Student: The binder covers a surface of helices and loops on a nitroreductase domain-containing protein from Coriobacteriia.

The target sequence is MKTNETIKTILARRSVRSFTDEPIAREDLEAIVACGPWAPSGMNRQEWTFTVVPDRKRIAVLAGVIGEVLGREGYDMYCPAAIVIVSHVKESPWGKQDDSCAMENMMLAATSLGIGSVWINQLEGICDNARIRAQLDAFGIPEDHEVHGLAALGYAADDLRVPVRKDVIRWVE

The starting antibody Fv is VH: QVQLVQSGAEVKKPGSSVKVSCKASGGIDFNYYLSWVRQAPGQGLEWMGGIPRLNGPANYAQKFQGRVTITADESTSTAYMELSSLRSEDTAVYYCARSRGLNRTRLAIWGQGTMVTVSS VL: DIQMTQSPSTLSASVGDRVTITCRASRDVFNVLAWYQQKPGKAPKLLIYLASKLQSGVPSRFSGSGSGTEFTLTISSLQPDDFATYYCQQNNGRYPYTFGGGTKVEIK

Here is the predicted structure of the unmutated complex.
Amino acid sequence: MKTNETIKTILARRSVRSFTDEPIAREDLEAIVACGPWAPSGMNRQEWTFTVVPDRKRIAVLAGVIGEVLGREGYDMYCPAAIVIVSHVKESPWGKQDDSCAMENMMLAATSLGIGSVWINQLEGICDNARIRAQLDAFGIPEDHEVHGLAALGYAADDLRVPVRKDVIRWVE
Amino acid sequence: QVQLVQSGAEVKKPGSSVKVSCKASGGIDFNYYLSWVRQAPGQGLEWMGGIPRLNGPANYAQKFQGRVTITADESTSTAYMELSSLRSEDTAVYYCARSRGLNRTRLAIWGQGTMVTVSS
Amino acid sequence: DIQMTQSPSTLSASVGDRVTITCRASRDVFNVLAWYQQKPGKAPKLLIYLASKLQSGVPSRFSGSGSGTEFTLTISSLQPDDFATYYCQQNNGRYPYTFGGGTKVEIK
């Protein structure tokens, strides 16, 4: 298979669910989040906002509120070093698609820097719960935005192996 | 099981260079970190540098910056460490060591070591 | 560079003794610290990673603790196989990785 640094990065990305205590350097977080807005968006509307939370204590507070709202005791979002919340104008016709492309850009950027990531989906559908909304407002996320996902980021604490992939590629001859 | 097999011992003159190889056998792991560590006779361990397997420049200890080059050839599963401008103080056993994943503090797999002797 | 100060440099002990080795970093290394054992003529062997996690196949008499700048390796009851030299290593990603100077554990 033809390969280069970009293809290697795409093939190397894994969902990392265990992190060391090492913080991510500010310049690395800046590089990761900078990649998000360069994703394509529907009609180039770019109706998203990217919010970086590099403080573990604030992440733990958010995770605690999510856990209470969802009834998940001990929910900790895997204790990452940082998160990037992708928020989007409510009722956008391409909000999920746009944010998914932005999320993948950032996760690939993290992989290229040796930083692990995982998609956190637990905010989907609960952004207007009063307690959740208070947390999002405290981060400065616009009142008219919702969250379809966030990236949890950190240095991997566990070994990860090559997953088995299903044979799903067909060629039309 | 992954094994690291290093090239054989070398005797070098001051001012020359040496290139030590480290070949991995066994399973392939796309996400690993590799380090080169040396040990002078009767001395402690000294980290020289390392590479992330993916998309990153080699990182070197300041002491060796400008004299050491660490590279990898994925097609042969072989890493290399080249040290130039050799001095008698570079006489040491040189080890390659590898993680099984991205956890840089978990160098569980070590080569057998390569003795490099620098003498006139 | 981060200096790793390991103490003691040499330790005399008897089988059955509790042995404690310390490692101090000149700046914060969080929990990214490992402990290695080395016997003469052999490559180092990983004992502890992430300050306190026991490597597979390492006896439970070995334990690690600490975070930030202060770390310890403890052998709860020294065995004949444990007479060796021990090294800590920090892996803070912003700095070159460094080893401590080593602690030789000798038979008393």
């Amino acid at each position: 298979m033809k390969t280069n640094e970009t293809i290697k990065t795409i093939l190397a990305r894994r969902s990392v669910r265990s992190f060391t205590d090492e913080p991510i350097a500010r310049e690395d977080l800046e590089a990761i989040v900078a990649c998000g807005p360069w994703a394509p968006s529907g009609m180039n509307r770019q109706e998203w906002t990217f919010t970086v939370v590099p403080d573990r204590k604030r992440i733990a507070v958010l995770a605690g509120v999510i856990g209470e709202v969802l009834g998940r005791e001990g929910y900790d979002m895997y204790c990452p070093a940082a998160i990037v919340i992708v928020s989007h104008v409510k009722e956008s016709p391409w909000g999920k698609q746009d944010d998914s492309c932005a999320m993948e850009n950032m996760m690939l950027a993290a992989t290229s820097l040796g930083i692990g990531s995982v998609w956190i989906n637990q905010l989907e559908g609960i952004c207007d719960n009063a307690r959740i909304r208070a947390q999002l407002d405290a981060f400065g996320i616009p009142e008219d935005h919702e969250v379809h996902g966030l990236a949890a980021l950190g240095y991997a604490a566990d070994d990860l192996r090559v997953p088995v992939r299903k044979d799903v590629i067909r060629w039309v001859e | 099981q992954v094994q690291l097999v290093q090239s054989g011992a070398e005797v070098k003159k001051p001012g020359s260079s040496v290139k030590v190889s480290c070949k991995a056998s066994g399973g392939i792991d796309f996400n690993y970190y590799l380090s080169w560590v040396r040990q002078a006779p009767g001395q402690g361990l000294e980290w020289m540098g390392g590479i992330p397997r993916l998309n990153g420049p080699a990182n070197y200890a300041q002491k060796f910056q400008g004299r050491v080059t660490i590279t990898a050839d994925e097609s042969t599963s072989t890493a290399y460490m080249e040290l130039s401008s050799l001095r008698s103080e570079d006489t040491a056993v040189y080890y390659c060591a590898r993680s099984r994943g991205l956890n840089r503090t978990r160098l569980a797999i070590w080569g057998q070591g390569t003795m490099v002797t620098v003498s006139s | 560079d981060i200096q790793m100060t390991q103490s003691p440099s040499t330790l005399s002990a008897s089988v059955g003794d509790r042995v404690t080795i310390t490692c101090r970093a000149s700046r914060d290394v969080f929990n990214v610290l490992a402990w290695y054992q080395q016997k003469p003529g052999k490559a180092p062997k990983l004992l502890i990673y992430l300050a306190s996690k026991l490597q597979s196949g390492v006896p439970s008499r070995f334990s690690g603790s600490g975070s930030g700048t202060e770390f310890t390796l403890t052998i709860s009851s020294l065995q004949p196989d444990d007479f060796a030299t021990y090294y800590c290593q920090q892996n803070n990603g912003r700095y070159p990785y460094t080893f401590g100077g080593g602690t030789k554990v000798e038979i008393k």

How should I read the residues and outcomes?

Tutor: H: and L: mark the binder's heavy and light chains, each numbered sequentially; unprefixed residues are the target's. All structures and outcomes are computed, and none is confirmed by experiment. Each round is compared with the reference, the best design so far.

Student: How would you characterise binding after H:Arg106→Lys?

Tutor: Improved, in the prediction, so this becomes the reference. Either side chain in CDR-H3 forms a salt bridge with Asp159. Elsewhere, H:Leu102 reaches Gly114 and L:Arg94 gains a backbone hydrogen bond to Glu22, while H:Asn103 loses its bond to Ala157. The benefit may come from these rearrangements.

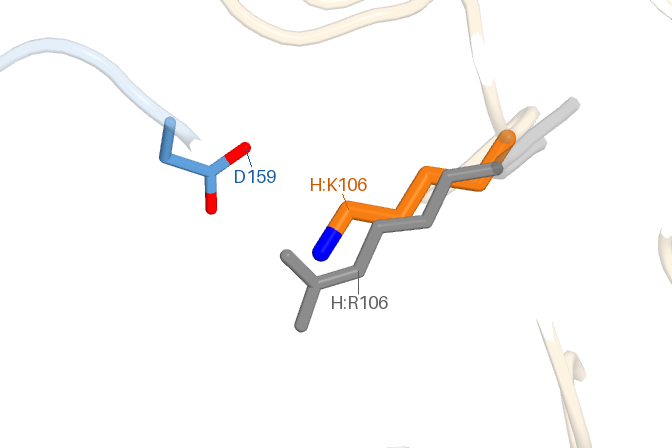
H:Arg106→Lys beside Asp159, with the old side chain gray, the new one orange and the target blue. These views use one predicted model apiece and draw its polar contacts as dashes; the description keeps to bonds found in a majority of the models.

Student: Which way, if any, do L:Asn31→Ser and L:Arg94→Ser together move binding?

Tutor: Downward, as modelled. In CDR-L1, serine still hydrogen-bonds to Asp21 but lacks asparagine's close fit against it. In CDR-L3, L:Ser94 gives up arginine's contacts with Glu22 and Ala25. Either loss could matter, and the pair is dropped.

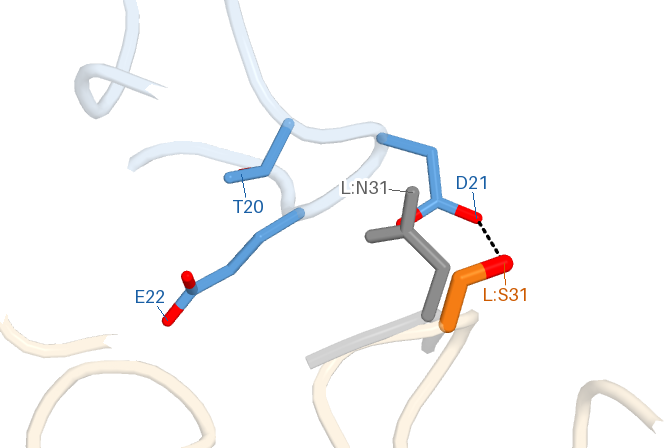
L:Asn31→Ser near Thr20, Asp21 and Glu22.

Student: Does L:Phe30→Leu help or hurt?

Tutor: It is predicted to hurt badly. The CDR-L1 phenylalanine lies across Asp21, Glu22 and Pro23, and with leucine the binder cannot be placed reliably. A flat ring probably covers this loop better than a branched chain can.

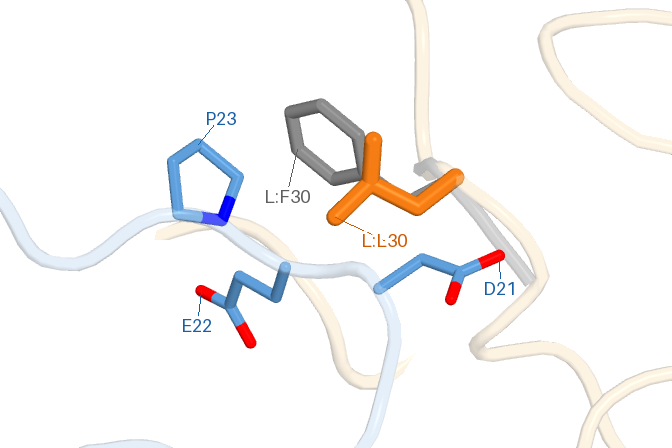
L:Phe30→Leu laid onto the earlier design's pose, near Asp21, Glu22 and Pro23.

Student: Are L:Phe30→Tyr and L:Gly93→Ser a good idea or a bad one?

Tutor: A good one: computed affinity rises, and both are carried forward. Tyrosine keeps a ring over Asp21, Glu22 and Pro23. In CDR-L3, serine preserves glycine's backbone hydrogen bond to Glu22 and also touches Tyr155. The credit cannot be divided between them.

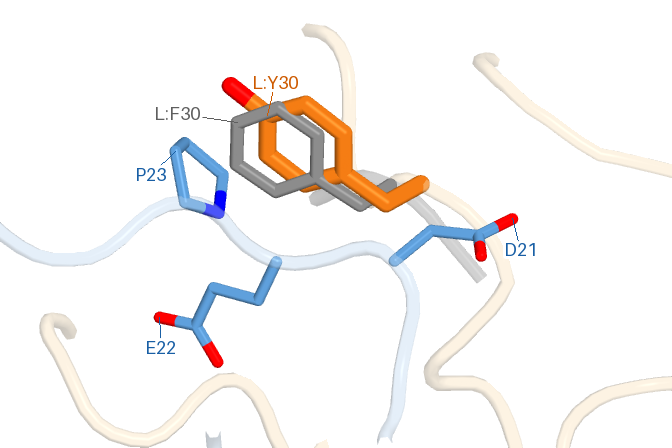
L:Phe30→Tyr against Asp21, Glu22 and Pro23.

Student: Do H:Phe30→Trp and H:Arg53→Tyr leave binding intact?

Tutor: Yes, predicted binding is essentially untouched, and the reference stays. The CDR-H1 ring trades Leu11 and Ala12 for Thr3, Lys8 and Leu11. In CDR-H2, tyrosine removes a positive charge near Lys8 but finds no lasting contact. The effects may be small or may cancel.

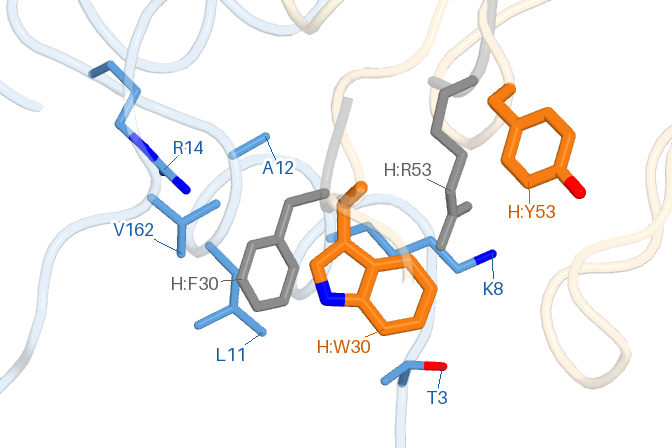
H:Phe30→Trp and H:Arg53→Tyr with Thr3, Lys8, Leu11, Ala12, Arg14 and Val162.

Student: If the L:Val32→Ile variant were built, would it beat the reference?

Tutor: Probably not; it is expected to fall short. Both residues rest against Thr20, but neighbouring L:Asn31 loses its hydrogen bond to the Asp21 backbone. The extra carbon may nudge CDR-L1 out of position.

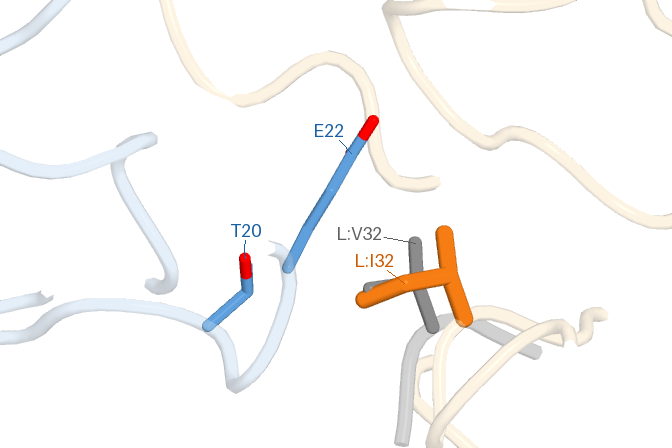
L:Val32→Ile near Thr20 and Glu22.

Student: How would you describe binding with L:Tyr30→Leu?

Tutor: Severely impaired, by the prediction. The ring over Asp21, Glu22 and Pro23 is gone, and no dependable binding arrangement emerges. Leucine has now replaced both aromatics with the same result, suggesting that hydrophobicity alone is insufficient here.

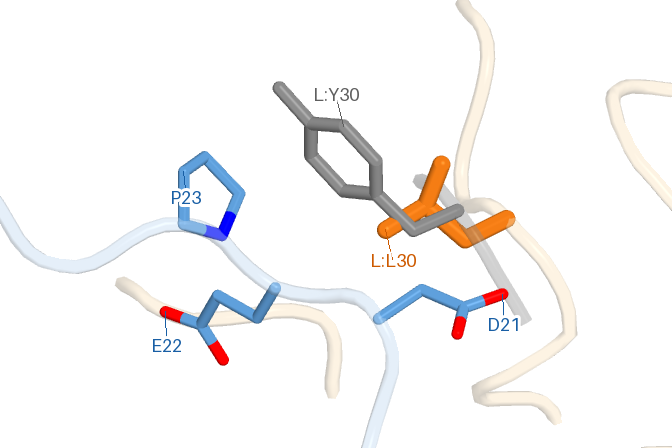
L:Tyr30→Leu near Asp21, Glu22 and Pro23.

Student: In what direction do H:Asn55→Trp and L:Leu50→Tyr take binding?

Tutor: Steeply downward, in the model. In CDR-H2, asparagine touches Glu5 and makes a backbone hydrogen bond to it; tryptophan sits against Leu113 and Gly114 instead. In CDR-L2, tyrosine retains leucine's contacts with Thr20 and Ala157 and hydrogen-bonds to the Phe19 backbone. Despite the new contacts, either bulky ring might disturb the fit.

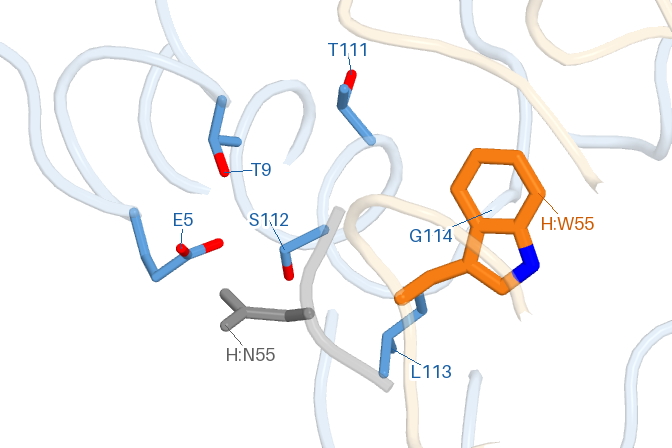
H:Asn55→Trp with Glu5, Thr9, Thr111, Ser112, Leu113 and Gly114.

Student: Is L:Asn31→Tyr a help or a hindrance?

Tutor: A major hindrance to predicted binding. Asparagine nestles against Asp21, hydrogen-bonding to its backbone and side chain, whereas the tyrosine variant has no trustworthy placement. Taken with the serine round, this suggests that the amide's size and bonding both suit the spot.

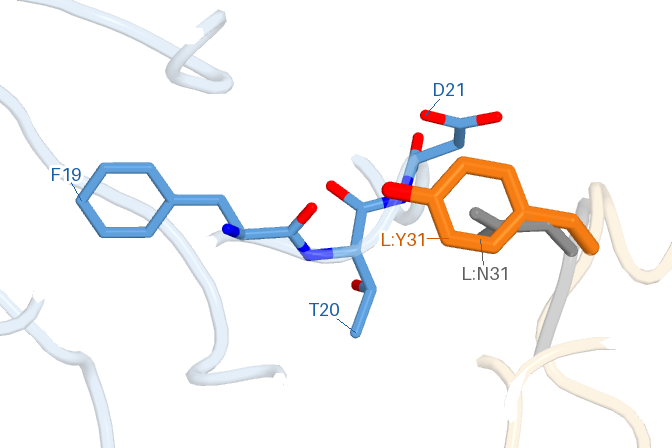
L:Asn31→Tyr laid onto the earlier design's pose, near Phe19, Thr20 and Asp21.

Student: Good idea or bad: H:Pro52→Met with L:Asn92→Thr?

Tutor: Good; modelled affinity rises, giving a new reference. The CDR-H2 proline has no persistent contact, while methionine grazes Ser112, Leu113 and Gly114. In CDR-L3, threonine stays against Glu22, and adjacent L:Ser93 gains a hydrogen bond to Tyr155, though H:Leu102 leaves Gly114. That bond may contribute, but neither edit is tested alone.

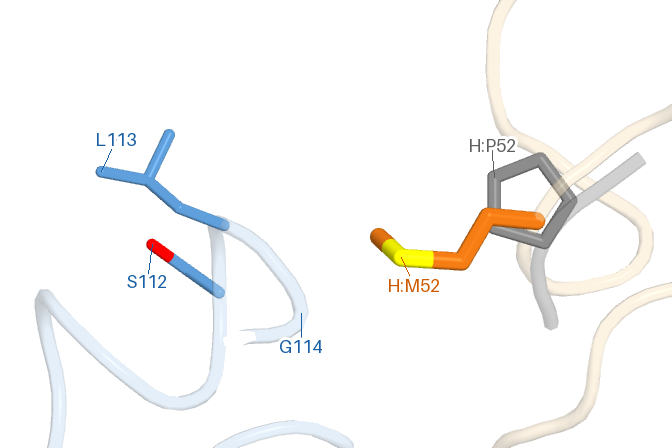
H:Pro52→Met near Ser112, Leu113 and Gly114.

Student: Does binding stay intact with H:Gly101→Ile?

Tutor: No, it is predicted to weaken. This CDR-H3 glycine has no regular partner, and isoleucine only brushes Gly114. H:Leu102 gains Gly114 and Ile115, and H:Phe30 gains Lys8, so contacts do not explain the decline. Perhaps the loop needs glycine's backbone freedom.

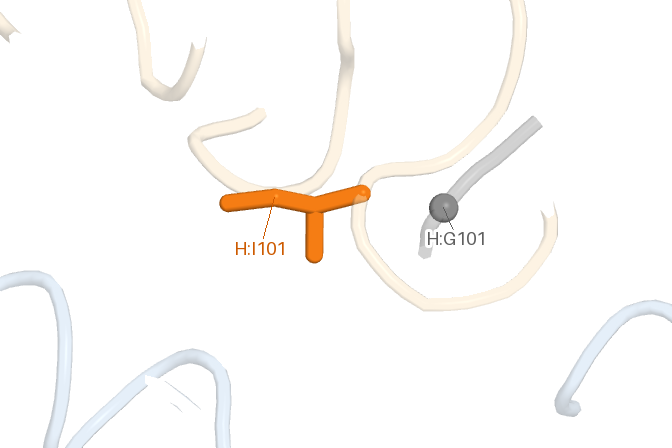
H:Gly101→Ile, with the old binder laid onto the new pose and no target residue close enough to draw.

Student: Would a variant with H:Arg100→Asn and H:Gly101→Ile outdo the reference?

Tutor: Probably not; its computed binding is weaker. Arginine lies against Asp159, while the shorter, neutral asparagine just skims Leu160. Isoleucine again brushes Gly114, and H:Leu102 gains contacts, including a backbone hydrogen bond with Ala156. Since isoleucine is unfavorable alone, we cannot blame the asparagine.

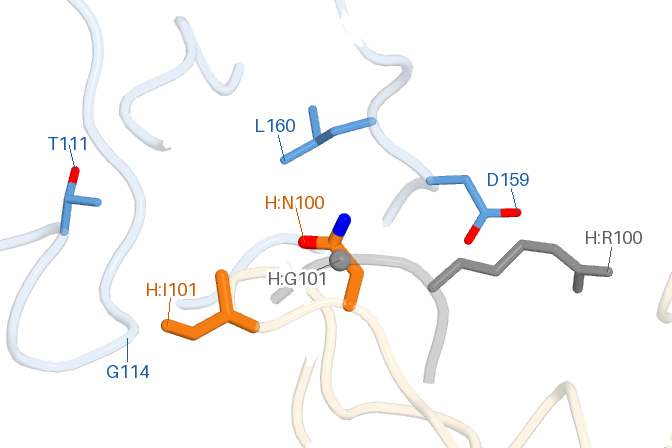
H:Arg100→Asn and H:Gly101→Ile with Thr111, Gly114, Asp159 and Leu160.

Student: What is the binding outcome of H:Asn31→Glu with H:Asn103→Leu?

Tutor: Impaired, according to the prediction. In CDR-H1, glutamate exchanges contact with Ala12 for a salt bridge to Arg14. In CDR-H3, leucine lies along Ala157, Asp158 and Asp159 but cannot make asparagine's hydrogen bond to Asp159. L:Ser93 also loses its bond to Tyr155. A nonpolar group may suit this acidic loop poorly.

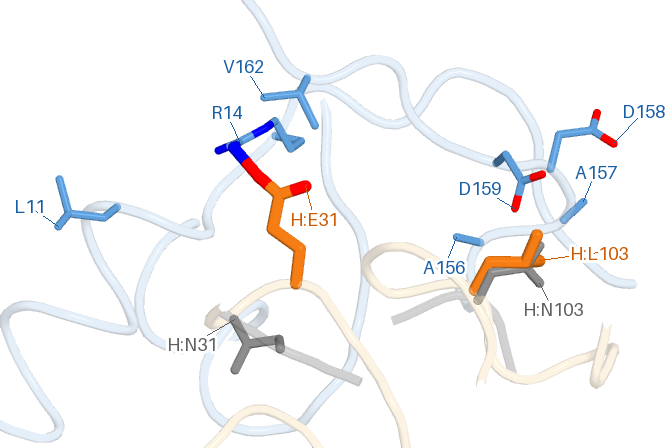
H:Asn103→Leu and H:Asn31→Glu with Leu11, Arg14, Ala156, Ala157, Asp158, Asp159 and Val162.

Student: Where does H:Asn31→Glu alone move binding?

Tutor: Predicted binding stays about level, and the reference stands. Glutamate only glances off Ala12, without the Arg14 salt bridge, and H:Leu102 regains Gly114. This points to H:Leu103 as the likelier liability in the previous pair, although glutamate sits differently there.

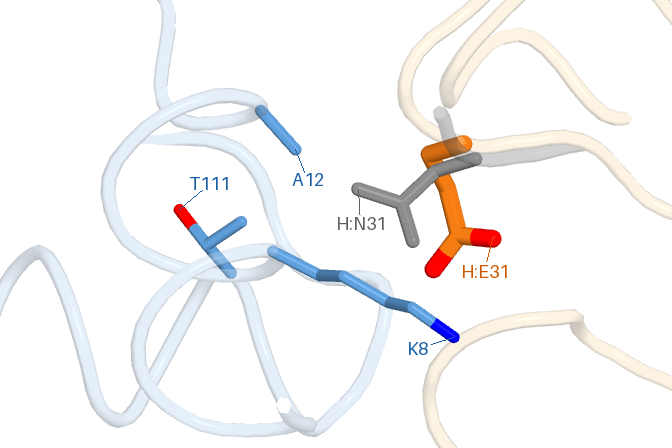
H:Asn31→Glu near Lys8, Ala12 and Thr111.

Student: Which design is best overall?

Tutor: The one carrying H:Arg106→Lys, L:Phe30→Tyr, L:Gly93→Ser, H:Pro52→Met and L:Asn92→Thr. It is predicted to bind far better than the start, with a confidently modelled interface.

Its sequence is VH: QVQLVQSGAEVKKPGSSVKVSCKASGGIDFNYYLSWVRQAPGQGLEWMGGIMRLNGPANYAQKFQGRVTITADESTSTAYMELSSLRSEDTAVYYCARSRGLNRTKLAIWGQGTMVTVSS VL: DIQMTQSPSTLSASVGDRVTITCRASRDVYNVLAWYQQKPGKAPKLLIYLASKLQSGVPSRFSGSGSGTEFTLTISSLQPDDFATYYCQQNTSRYPYTFGGGTKVEIK

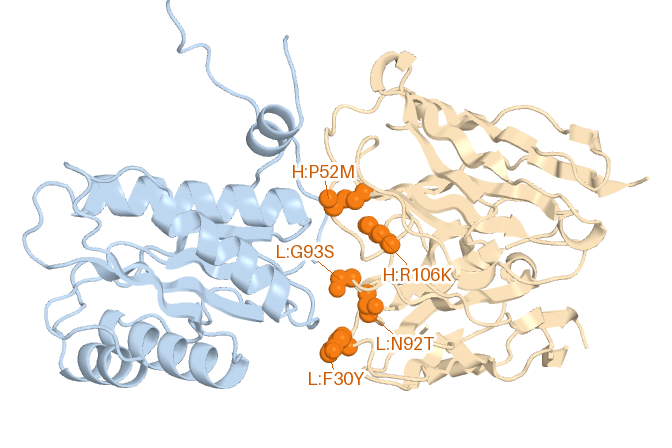
The whole final complex, with the target pale blue, the binder pale orange and side chains that differ from the start as orange spheres.

Student: So what does this target want from a binder?

Tutor: The predictions favor a close fit to the loop from Thr20 to Pro23: an aromatic ring at L:30, asparagine at L:31 to hydrogen-bond with Asp21, and valine at L:32 against Thr20. L:Thr92 and L:Ser93, each adopted within a pair, supply small polar groups at Glu22, with the serine also reaching Tyr155.

At Asp158 and Asp159, they favor positive or hydrogen-bonding partners: H:Lys106, H:Asn103 and, untested by any edit, L:Lys53. On the helix, H:Arg53 pairs with Glu5 and H:Glu74 with Lys8, while H:Phe30 covers Leu11, though positions H:30, H:31 and H:53 appear tolerant of change.

They argue against leucine at L:30, tyrosine at L:31, isoleucine at L:32 or H:101, large rings at H:55 and L:50 together, and probably leucine at H:103.